The target is the gliding motility-associated C-terminal domain-containing protein from Bacteroidota bacterium, whose sequence may be one domain of a longer chain.

Target sequence: MHTINIASTLLVLAPNVFTPNGDGKNDTFTLVVKGAKTFQVSIVNRWGIQIHAWEKGNDMHWDGHTVTGQECSQGVYYYTITGVLENGEAFKQGSLHLMR

Starting binder, an antibody Fv with heavy chain (H:) and light chain (L:), each numbered sequentially: VH: EVQLVESGGGLVQPGRSLKLSCLASGSTSNIENMKWIRQAPGKGLEWVASILRVGSFKYYADTVKGRFTISRDNARNTLYLQMTSLRSEDTALYYCAADGLDESDELRQFWGPGTVVTVSS VL: EIVLTQSPTTMAASPGEKVTLNCLASSSDFFVTWYQQKSGASPKLWIYGNDELASGVPNRFSGSGSGTSYSLAISSMEAEDVATYYCLHINLVRRQTFGAGTKLELK

The structures, and the direction of every change in binding described here, came from computation; neither was confirmed by measurement.

Trial 1 combined the replacements H:V54H and L:F30V; as a set, they were predicted to underperform the parent, here the starting design, by a plain margin. H:Val54, in CDR-H2, had lain at the edge of the contact, just reaching the target's Gln50 and Ala53. L:Phe30, in CDR-L1, had rested its ring against the target's Tyr78. The variant could not be placed reliably on the target, so no new contacts can be described. Valine offers much less surface than phenylalanine, which may have cost contact with Tyr78, but the pair was not separated. The parent was kept.

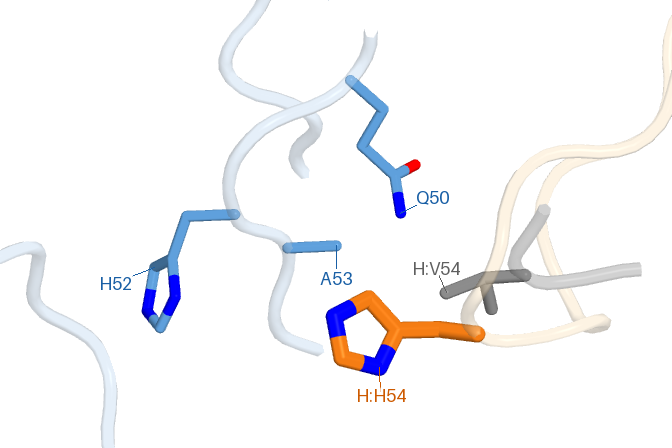
Close-up of H:V54H, with the old side chain in gray, the new one in orange and the target's Gln50, His52 and Ala53 in blue. In every panel, a dashed line is a polar contact in that particular model; some don't hold up in repeat predictions, and the text doesn't count them.

Trial 2 brought together H:L52N, H:D99N and H:E103D. With the parent as the baseline, this set was predicted to lower affinity for the target by a large margin. H:Leu52, in CDR-H2, had covered the target's Gln50, and H:Asp99, in CDR-H3, had lain against Ile49. H:Glu103, also in CDR-H3, had made no lasting contact. The model gave no trustworthy placement for the variant. Asparagine is smaller and more polar than leucine, so lost apolar surface at position 52 is a plausible contributor. The parent again went forward unchanged.

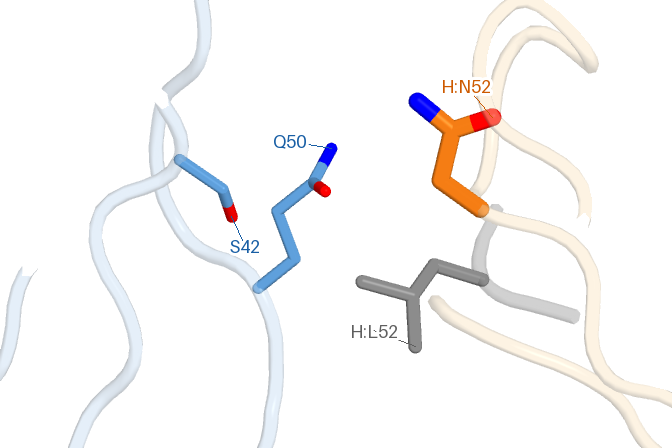
Close-up of H:L52N beside the target's Ser42 and Gln50.

In trial 3, the replacements H:F57S and H:D99V were predicted to weaken binding greatly. H:Phe57, in CDR-H2, had filled the space beside the target's Gln40 and Ala53, while H:Asp99 had touched Ile49 from CDR-H3. How the altered residues would sit was left unresolved by the model. Serine has neither the size nor the aromatic ring of phenylalanine, which probably left the Gln40 and Ala53 area poorly covered. The change at H:99 may have contributed too. The parent did not change.

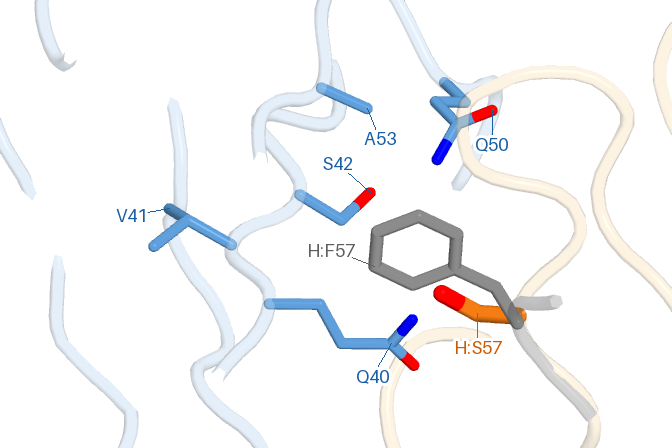
Close-up of H:F57S, the variant laid onto the earlier design's pose, with the target's Gln40, Val41, Ser42, Gln50 and Ala53.

Trial 4 tested H:F57L, L:F30N and L:N91S; the set was predicted to fall far short of the parent. H:Phe57 had the same neighbors as before, the target's Gln40 and Ala53, and L:Phe30 had lain on Tyr78. L:Asn91, in CDR-L3, had made only a marginal contact with Gln93. No dependable arrangement emerged for the new side chains. Leucine stays apolar at H:57 but gives up the ring, and asparagine gives up both ring and apolar character at L:30, so lost aromatic surface may explain part of the drop. The parent remained in place.

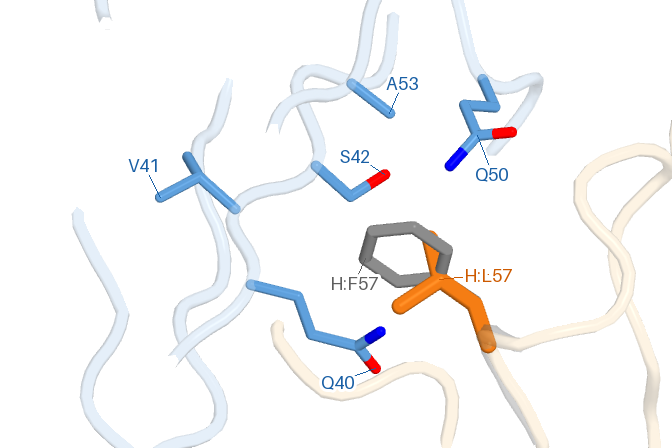
Close-up of H:F57L, the variant laid onto the earlier design's pose, with the target's Gln40, Val41, Ser42, Gln50 and Ala53.

Trial 5 joined H:G100T, L:G49R, L:N91P and L:R94K. Relative to the parent, the set was predicted to reduce affinity for the target by a large margin. H:Gly100, in CDR-H3, had no settled contact. L:Gly49, in CDR-L2, and L:Asn91 had only grazed the target's Trp47 and Gln93, while L:Arg94, in CDR-L3, had lain along Phe91. The variant's contacts could not be modeled with confidence. Proline restricts the backbone, so L:N91P may have disturbed the loop, but four simultaneous changes prevent any firm assignment. The parent was retained.

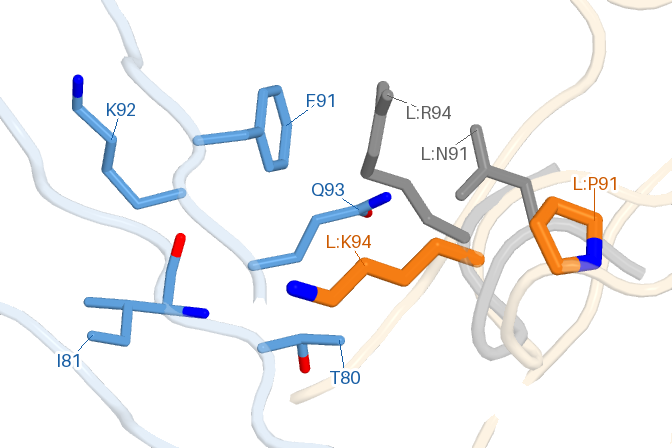
Close-up of L:R94K and L:N91P, the variant laid onto the earlier design's pose, with the target's Thr80, Ile81, Phe91, Lys92 and Gln93.

In trial 6, the replacements H:I31L and L:R94Q were predicted to improve binding greatly. L:Arg94 had lain against the target's Phe91; L:Gln94 instead hydrogen-bonded to the backbone of Gly48 and covered Gln50. In CDR-H1, H:Leu31 gained a light touch on Thr68, where H:Ile31 had made no steady contact. Nearby, H:Glu32 now reached Thr66 and Thr68, and H:Asn33 hydrogen-bonded to the backbone of Gln50, while H:Arg53 left Val67. An uncharged amide seems well suited to the polar surroundings of L:94, although H:I31L may share the benefit. Both replacements were carried into the new parent.

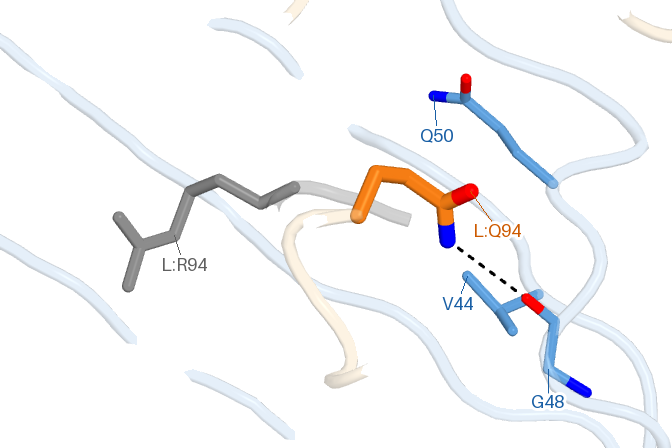
Close-up of L:R94Q, the old binder laid onto the new pose, with the target's Val44, Gly48 and Gln50.

Trial 7 altered the new parent with H:L31Y, H:D99T, H:L107S and L:L92I; this combination was predicted to do far worse than the parent. H:Leu31 and H:Asp99 had only brushed the target, at Thr68 and Ile49. H:Leu107, in CDR-H3, had a firmer hold on Ile49, and L:Leu92, in CDR-L3, had covered Val44, Tyr78, Thr80 and Gln93. The model could not settle the variant's position. Serine removes most of the apolar surface at H:107, a likely weakness opposite Ile49, but the other changes remain possible causes. The parent stood.

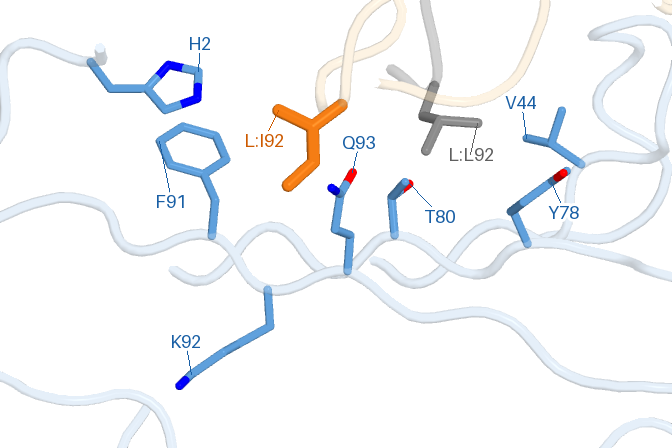
Close-up of L:L92I near the target's His2, Val44, Tyr78, Thr80, Phe91, Lys92 and Gln93.

Trial 8 introduced H:D105R, L:F30L, L:Y48F and L:G49K. Measured against the parent, the set was predicted to lower affinity for the target by a large margin. H:Asp105, in CDR-H3, had hydrogen-bonded to the target's Ser73 and, through its own backbone, to Trp47; H:Arg105 kept only a faint contact with Trp47. L:Leu30 lost the steady contact with Tyr78, whereas L:Phe48, a framework residue, still covered Trp47. L:Lys49 reached Arg46. The whole pose shifted, and H:Glu32 lost its hydrogen bonds to Thr66 and Thr68. Reversing the charge at H:105 may have helped dislodge the binder, though the set does not isolate it. The parent was left as it was.

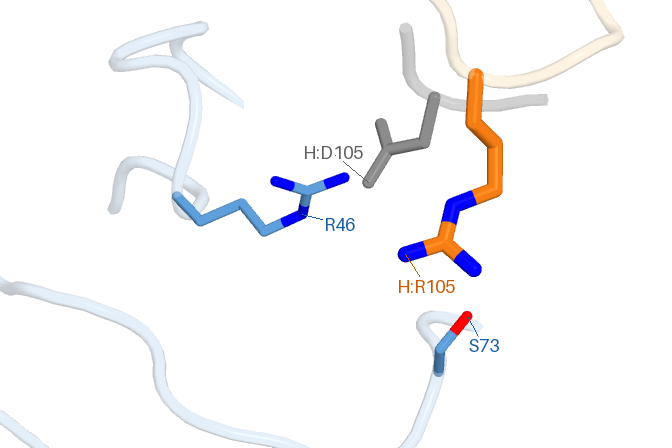
Close-up of H:D105R, the old binder laid onto the new pose, with the target's Arg46 and Ser73.

In trial 9, the replacements H:E32D, H:L101H, L:F30Y and L:F31L were predicted to weaken binding greatly. H:Glu32 had hydrogen-bonded to the target's Thr66 and Thr68, and the backbone of H:Leu101, in CDR-H3, had done the same with Gln70. L:Phe30 had lain on Tyr78, and L:Phe31, also in CDR-L1, had spread over Arg46, Trp47, Gly48 and Tyr78. The variant's pose was too uncertain to interpret. Aspartate keeps the charge of glutamate but is shorter, so it may not have reached both threonines. This is only one of four possible contributions. None of these replacements was adopted.

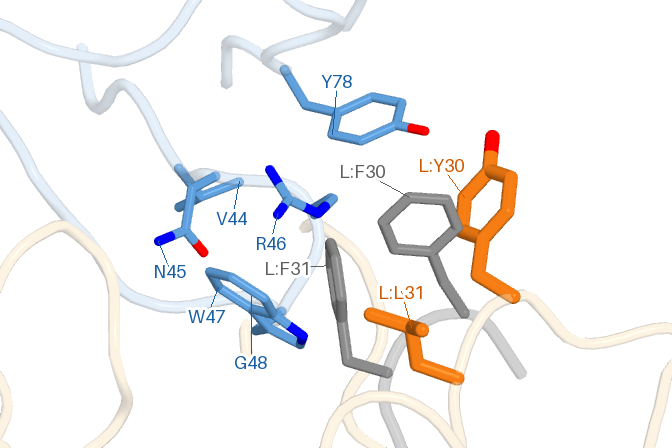
Close-up of L:F31L and L:F30Y with the target's Val44, Asn45, Arg46, Trp47, Gly48 and Tyr78.

Trial 10 paired H:L52K with L:G49S and L:L92W; the trio was predicted to trail the parent by a wide margin. H:Leu52 had covered the target's Gln50 and Val67, L:Gly49 had skimmed Trp47, and L:Leu92 had nestled among Val44, Tyr78, Thr80 and Gln93. The model supplied no reliable new contacts. Lysine puts a positive charge where leucine had offered an apolar surface to Val67, a plausible handicap, while the much larger tryptophan at L:92 may also have fitted poorly. The parent was unchanged.

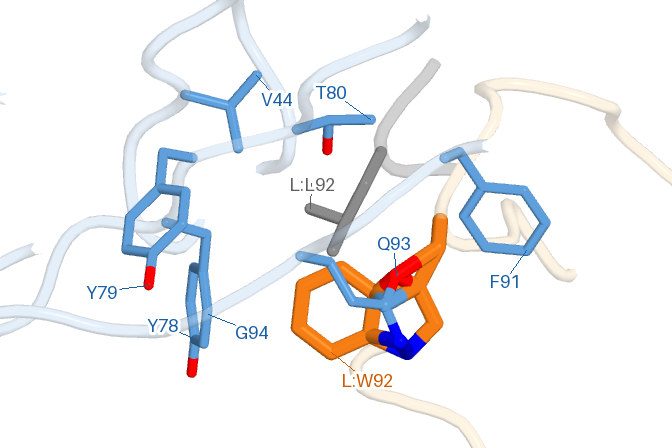
Close-up of L:L92W with the target's Val44, Tyr78, Tyr79, Thr80, Phe91, Gln93 and Gly94.

Trial 11 made the replacements H:N33V, H:R53I, H:Y59F and L:L92I. From the parent's baseline, predicted affinity for the target dropped by a large margin. H:Asn33, in CDR-H1, had hydrogen-bonded to the backbone of the target's Gln50, and H:Tyr59, in CDR-H2, to Gln50 itself. H:Val33 and H:Phe59 still came near Gln50 but kept neither bond. H:Ile53 held Thr68 more loosely than H:Arg53 had, and L:Ile92 moved away from Val44 and Tyr78 toward Phe91. The side chains of valine and phenylalanine cannot hydrogen-bond, which offers a likely reason for much of the loss. The parent was kept.

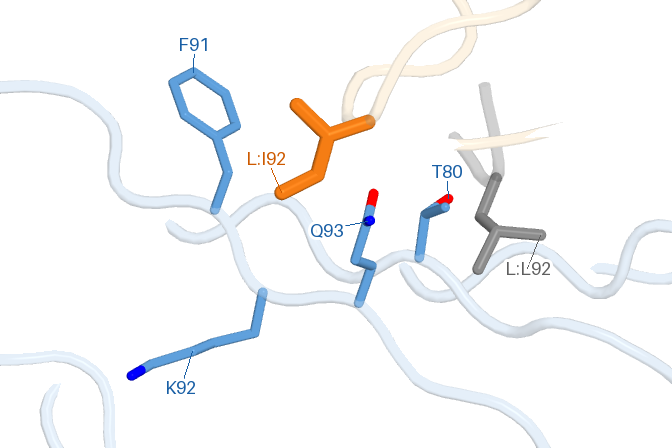
Close-up of L:L92I, the old binder laid onto the new pose, with the target's Thr80, Phe91, Lys92 and Gln93.

In trial 12, the replacements H:N33K, L:F31H, L:Y48S and L:L92R were predicted to weaken binding greatly. H:Asn33 had held the backbone of the target's Gln50. L:Phe31 had covered Arg46, Trp47, Gly48 and Tyr78, L:Tyr48 had lain on Trp47, and L:Leu92 had occupied the area around Val44 and Tyr78. No convincing pose was obtained. Three light-chain positions became more polar or charged where the parent had shown broad apolar and aromatic surfaces, which probably suited this region badly. The individual effects remain unknown, and the parent stayed in use.

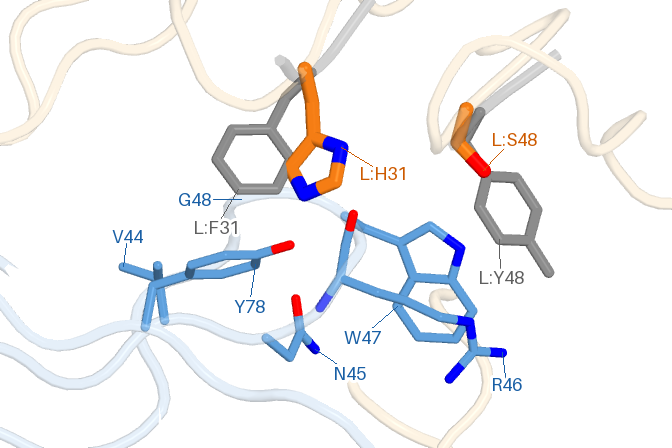
Close-up of L:F31H and L:Y48S with the target's Val44, Asn45, Arg46, Trp47, Gly48 and Tyr78.

Trial 13 changed two CDR-H3 residues, H:L101A and H:L107P; together they were predicted to perform far below the parent. The backbone of H:Leu101 had hydrogen-bonded to the target's Gln70, but H:Ala101 only grazed Thr66. H:Pro107 moved from Ile49 to Trp47. Elsewhere, H:Asn33 lost its bond to the backbone of Gln50, H:Leu52 left Val67, and the backbone of H:Asp102 let go of Gln70. Proline's rigidity may have disturbed the loop, though the small alanine could also have contributed. The parent was not replaced.

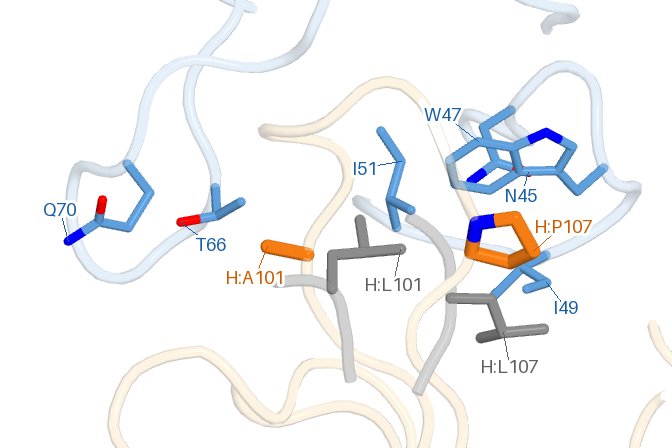
Close-up of H:L101A and H:L107P with the target's Asn45, Trp47, Ile49, Ile51, Thr66 and Gln70.

Trial 14 coupled H:L101A with L:E52N. Compared with the parent, the pair was predicted to lower affinity for the target by a plain margin. The backbone bonds from H:101 and H:Asp102 to the target's Gln70 were both lost, leaving H:Ala101 in slight contact with Thr66, Thr68 and Gln70. In CDR-L2, L:Glu52 had lain against Trp47, and the shorter L:Asn52 scarcely met it. H:Asn30 gained contact with Gln70. Smaller side chains at both positions probably reduced the contact, but their shares cannot be separated. The parent held its place.

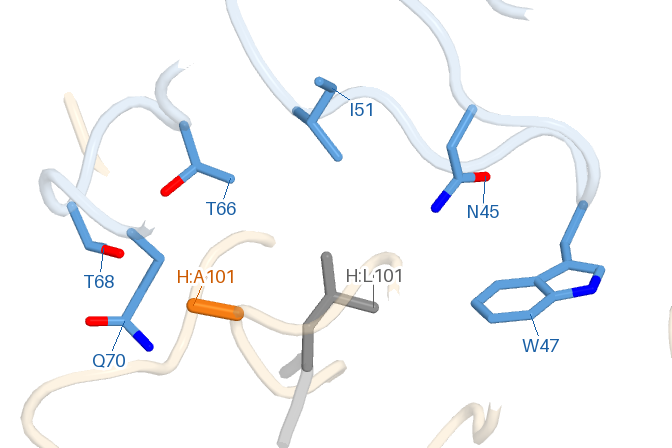
Close-up of H:L101A with the target's Asn45, Trp47, Ile51, Thr66, Thr68 and Gln70.

In trial 15, the replacements L:F31R and L:L92F were predicted to weaken binding by a plain margin. L:Arg31 gained a hydrogen bond to the backbone of the target's Arg46 and stayed on Trp47, but gave up Gly48 and Tyr78. L:Phe92 kept Thr80 and Gln93 and added Phe91, yet lost Val44 and Tyr78. H:Leu52 also gained His52 and Ala53. Placing a positive charge near the target's Arg46 may have been unfavorable, and the new contacts evidently did not compensate in the prediction. The parent was carried on without change.

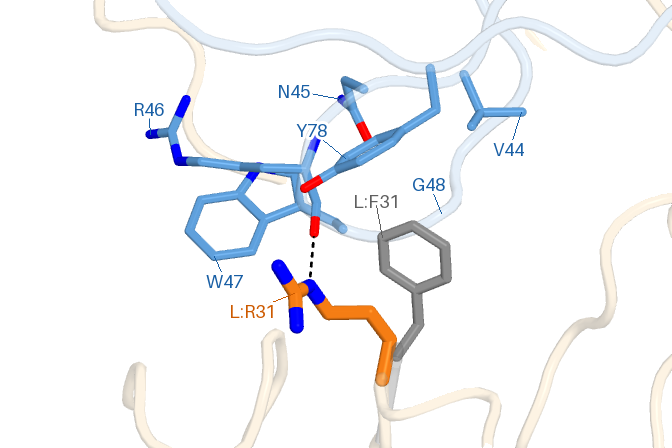
Close-up of L:F31R with the target's Val44, Asn45, Arg46, Trp47, Gly48 and Tyr78.

Trial 16 tried H:S29D and H:F57M; the two together were predicted to be much poorer than the parent. H:Ser29, in CDR-H1, had only a passing contact with the target's Thr68, which H:Asp29 lost. H:Phe57 had by now covered Gln40, Ala53, Trp54 and Glu55, while H:Met57 retained Gln40 alone. Methionine is apolar but lacks an aromatic ring, and this probably left Trp54 and its neighbors less well covered. A contribution from H:S29D cannot be excluded. The parent persisted.

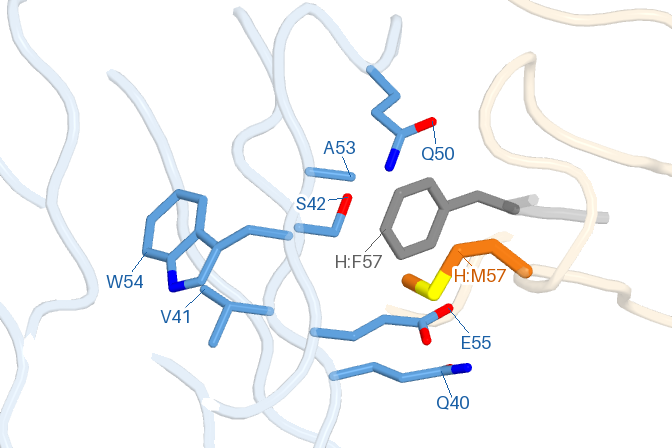
Close-up of H:F57M with the target's Gln40, Val41, Ser42, Gln50, Ala53, Trp54 and Glu55.

Trial 17 combined H:L52Y, H:R53V and H:E103D. Set against the parent, the trio was predicted to raise affinity for the target by a plain margin. H:Tyr52 kept Gln50 and Val67, added Ile51, His52 and Ala53, and hydrogen-bonded to the backbone of Ile51 and His52. H:Val53 touched Val67 as well as Thr68, and H:Asp103 hydrogen-bonded to Gln70. H:Ser56 also gained a bond to Glu55, although H:Tyr59 and L:Gln94 gave up their packing against Gln50. Tyrosine's larger, aromatic and partly polar side chain may account for some of the gain. All three replacements entered the new parent.

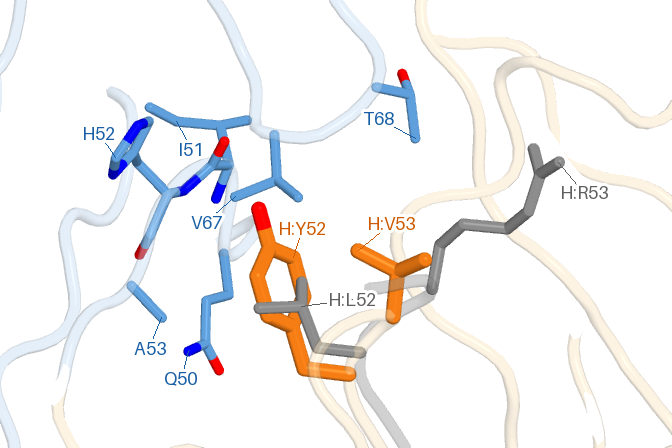
Close-up of H:L52Y and H:R53V with the target's Gln50, Ile51, His52, Ala53, Val67 and Thr68.

In trial 18, the replacements H:Y52H, H:L101W, H:D103N and L:F31W were predicted to improve binding by a plain margin. H:His52 kept the target's Gln50, His52 and Val67 but lost the backbone bonds, and H:Asn103 merely touched Gln70. In contrast, H:Trp101 lay firmly against Ile49, Ile51, Thr66 and Gln70 and hydrogen-bonded to Thr68. L:Trp31 kept the earlier contacts, added Val44, and bonded to the backbone of Arg46. The greater aromatic surface of the two tryptophans probably outweighed the losses, though neither was tested alone. All four replacements were adopted.

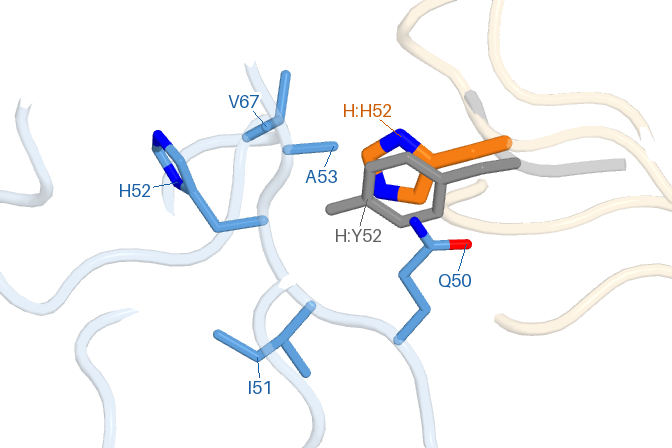
Close-up of H:Y52H with the target's Gln50, Ile51, His52, Ala53 and Val67.

The design from trial 18 was the best overall, predicted to bind far better than the starting one. It differed from the start by H:I31L, H:L52H, H:R53V, H:L101W, H:E103N, L:F31W and L:R94Q.

Final binder, heavy and light chains: VH: EVQLVESGGGLVQPGRSLKLSCLASGSTSNLENMKWIRQAPGKGLEWVASIHVVGSFKYYADTVKGRFTISRDNARNTLYLQMTSLRSEDTALYYCAADGWDNSDELRQFWGPGTVVTVSS VL: EIVLTQSPTTMAASPGEKVTLNCLASSSDFWVTWYQQKSGASPKLWIYGNDELASGVPNRFSGSGSGTSYSLAISSMEAEDVATYYCLHINLVQRQTFGAGTKLELK

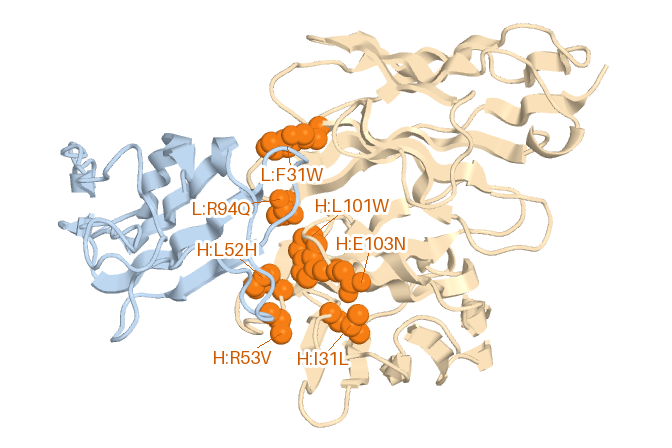
The whole final complex, with the target in pale blue, the binder in pale orange, and the side chains that differ from the start shown as orange spheres.

The predictions favor a binder that meets this target with broad aromatic surfaces, backed by a few well-placed polar groups. The most consistent position was H:57, where phenylalanine covered the area from Gln40 to Glu55; serine, leucine and methionine all appeared in sets that lost heavily. At L:31, near Arg46, Trp47 and Tyr78, a large aromatic residue looked best: tryptophan came in with a gain, while leucine, histidine and arginine came in with losses. H:101 followed a similar pattern, with tryptophan favored over alanine or histidine. At H:52, tyrosine and then histidine were carried forward, whereas asparagine and lysine were not.

Among the polar positions, the predictions favor glutamate at H:32 for Thr66 and Thr68, asparagine at H:33 for the backbone of Gln50, tyrosine at H:59 for Gln50, aspartate at H:105 for Ser73, and glutamine at L:94 for the backbone of Gly48. Leucine seemed worth keeping at L:92, since isoleucine, tryptophan, arginine and phenylalanine all came in losing sets, and at H:107, where serine and proline did.

The changes to avoid are small or charged side chains where the binder covers apolar and aromatic target surface, and the loss of side chains that hold those polar contacts. Every trial changed several residues at once, so these remain leanings rather than isolated effects. H:53 shows why: isoleucine came in a losing set and the similar valine in a winning one.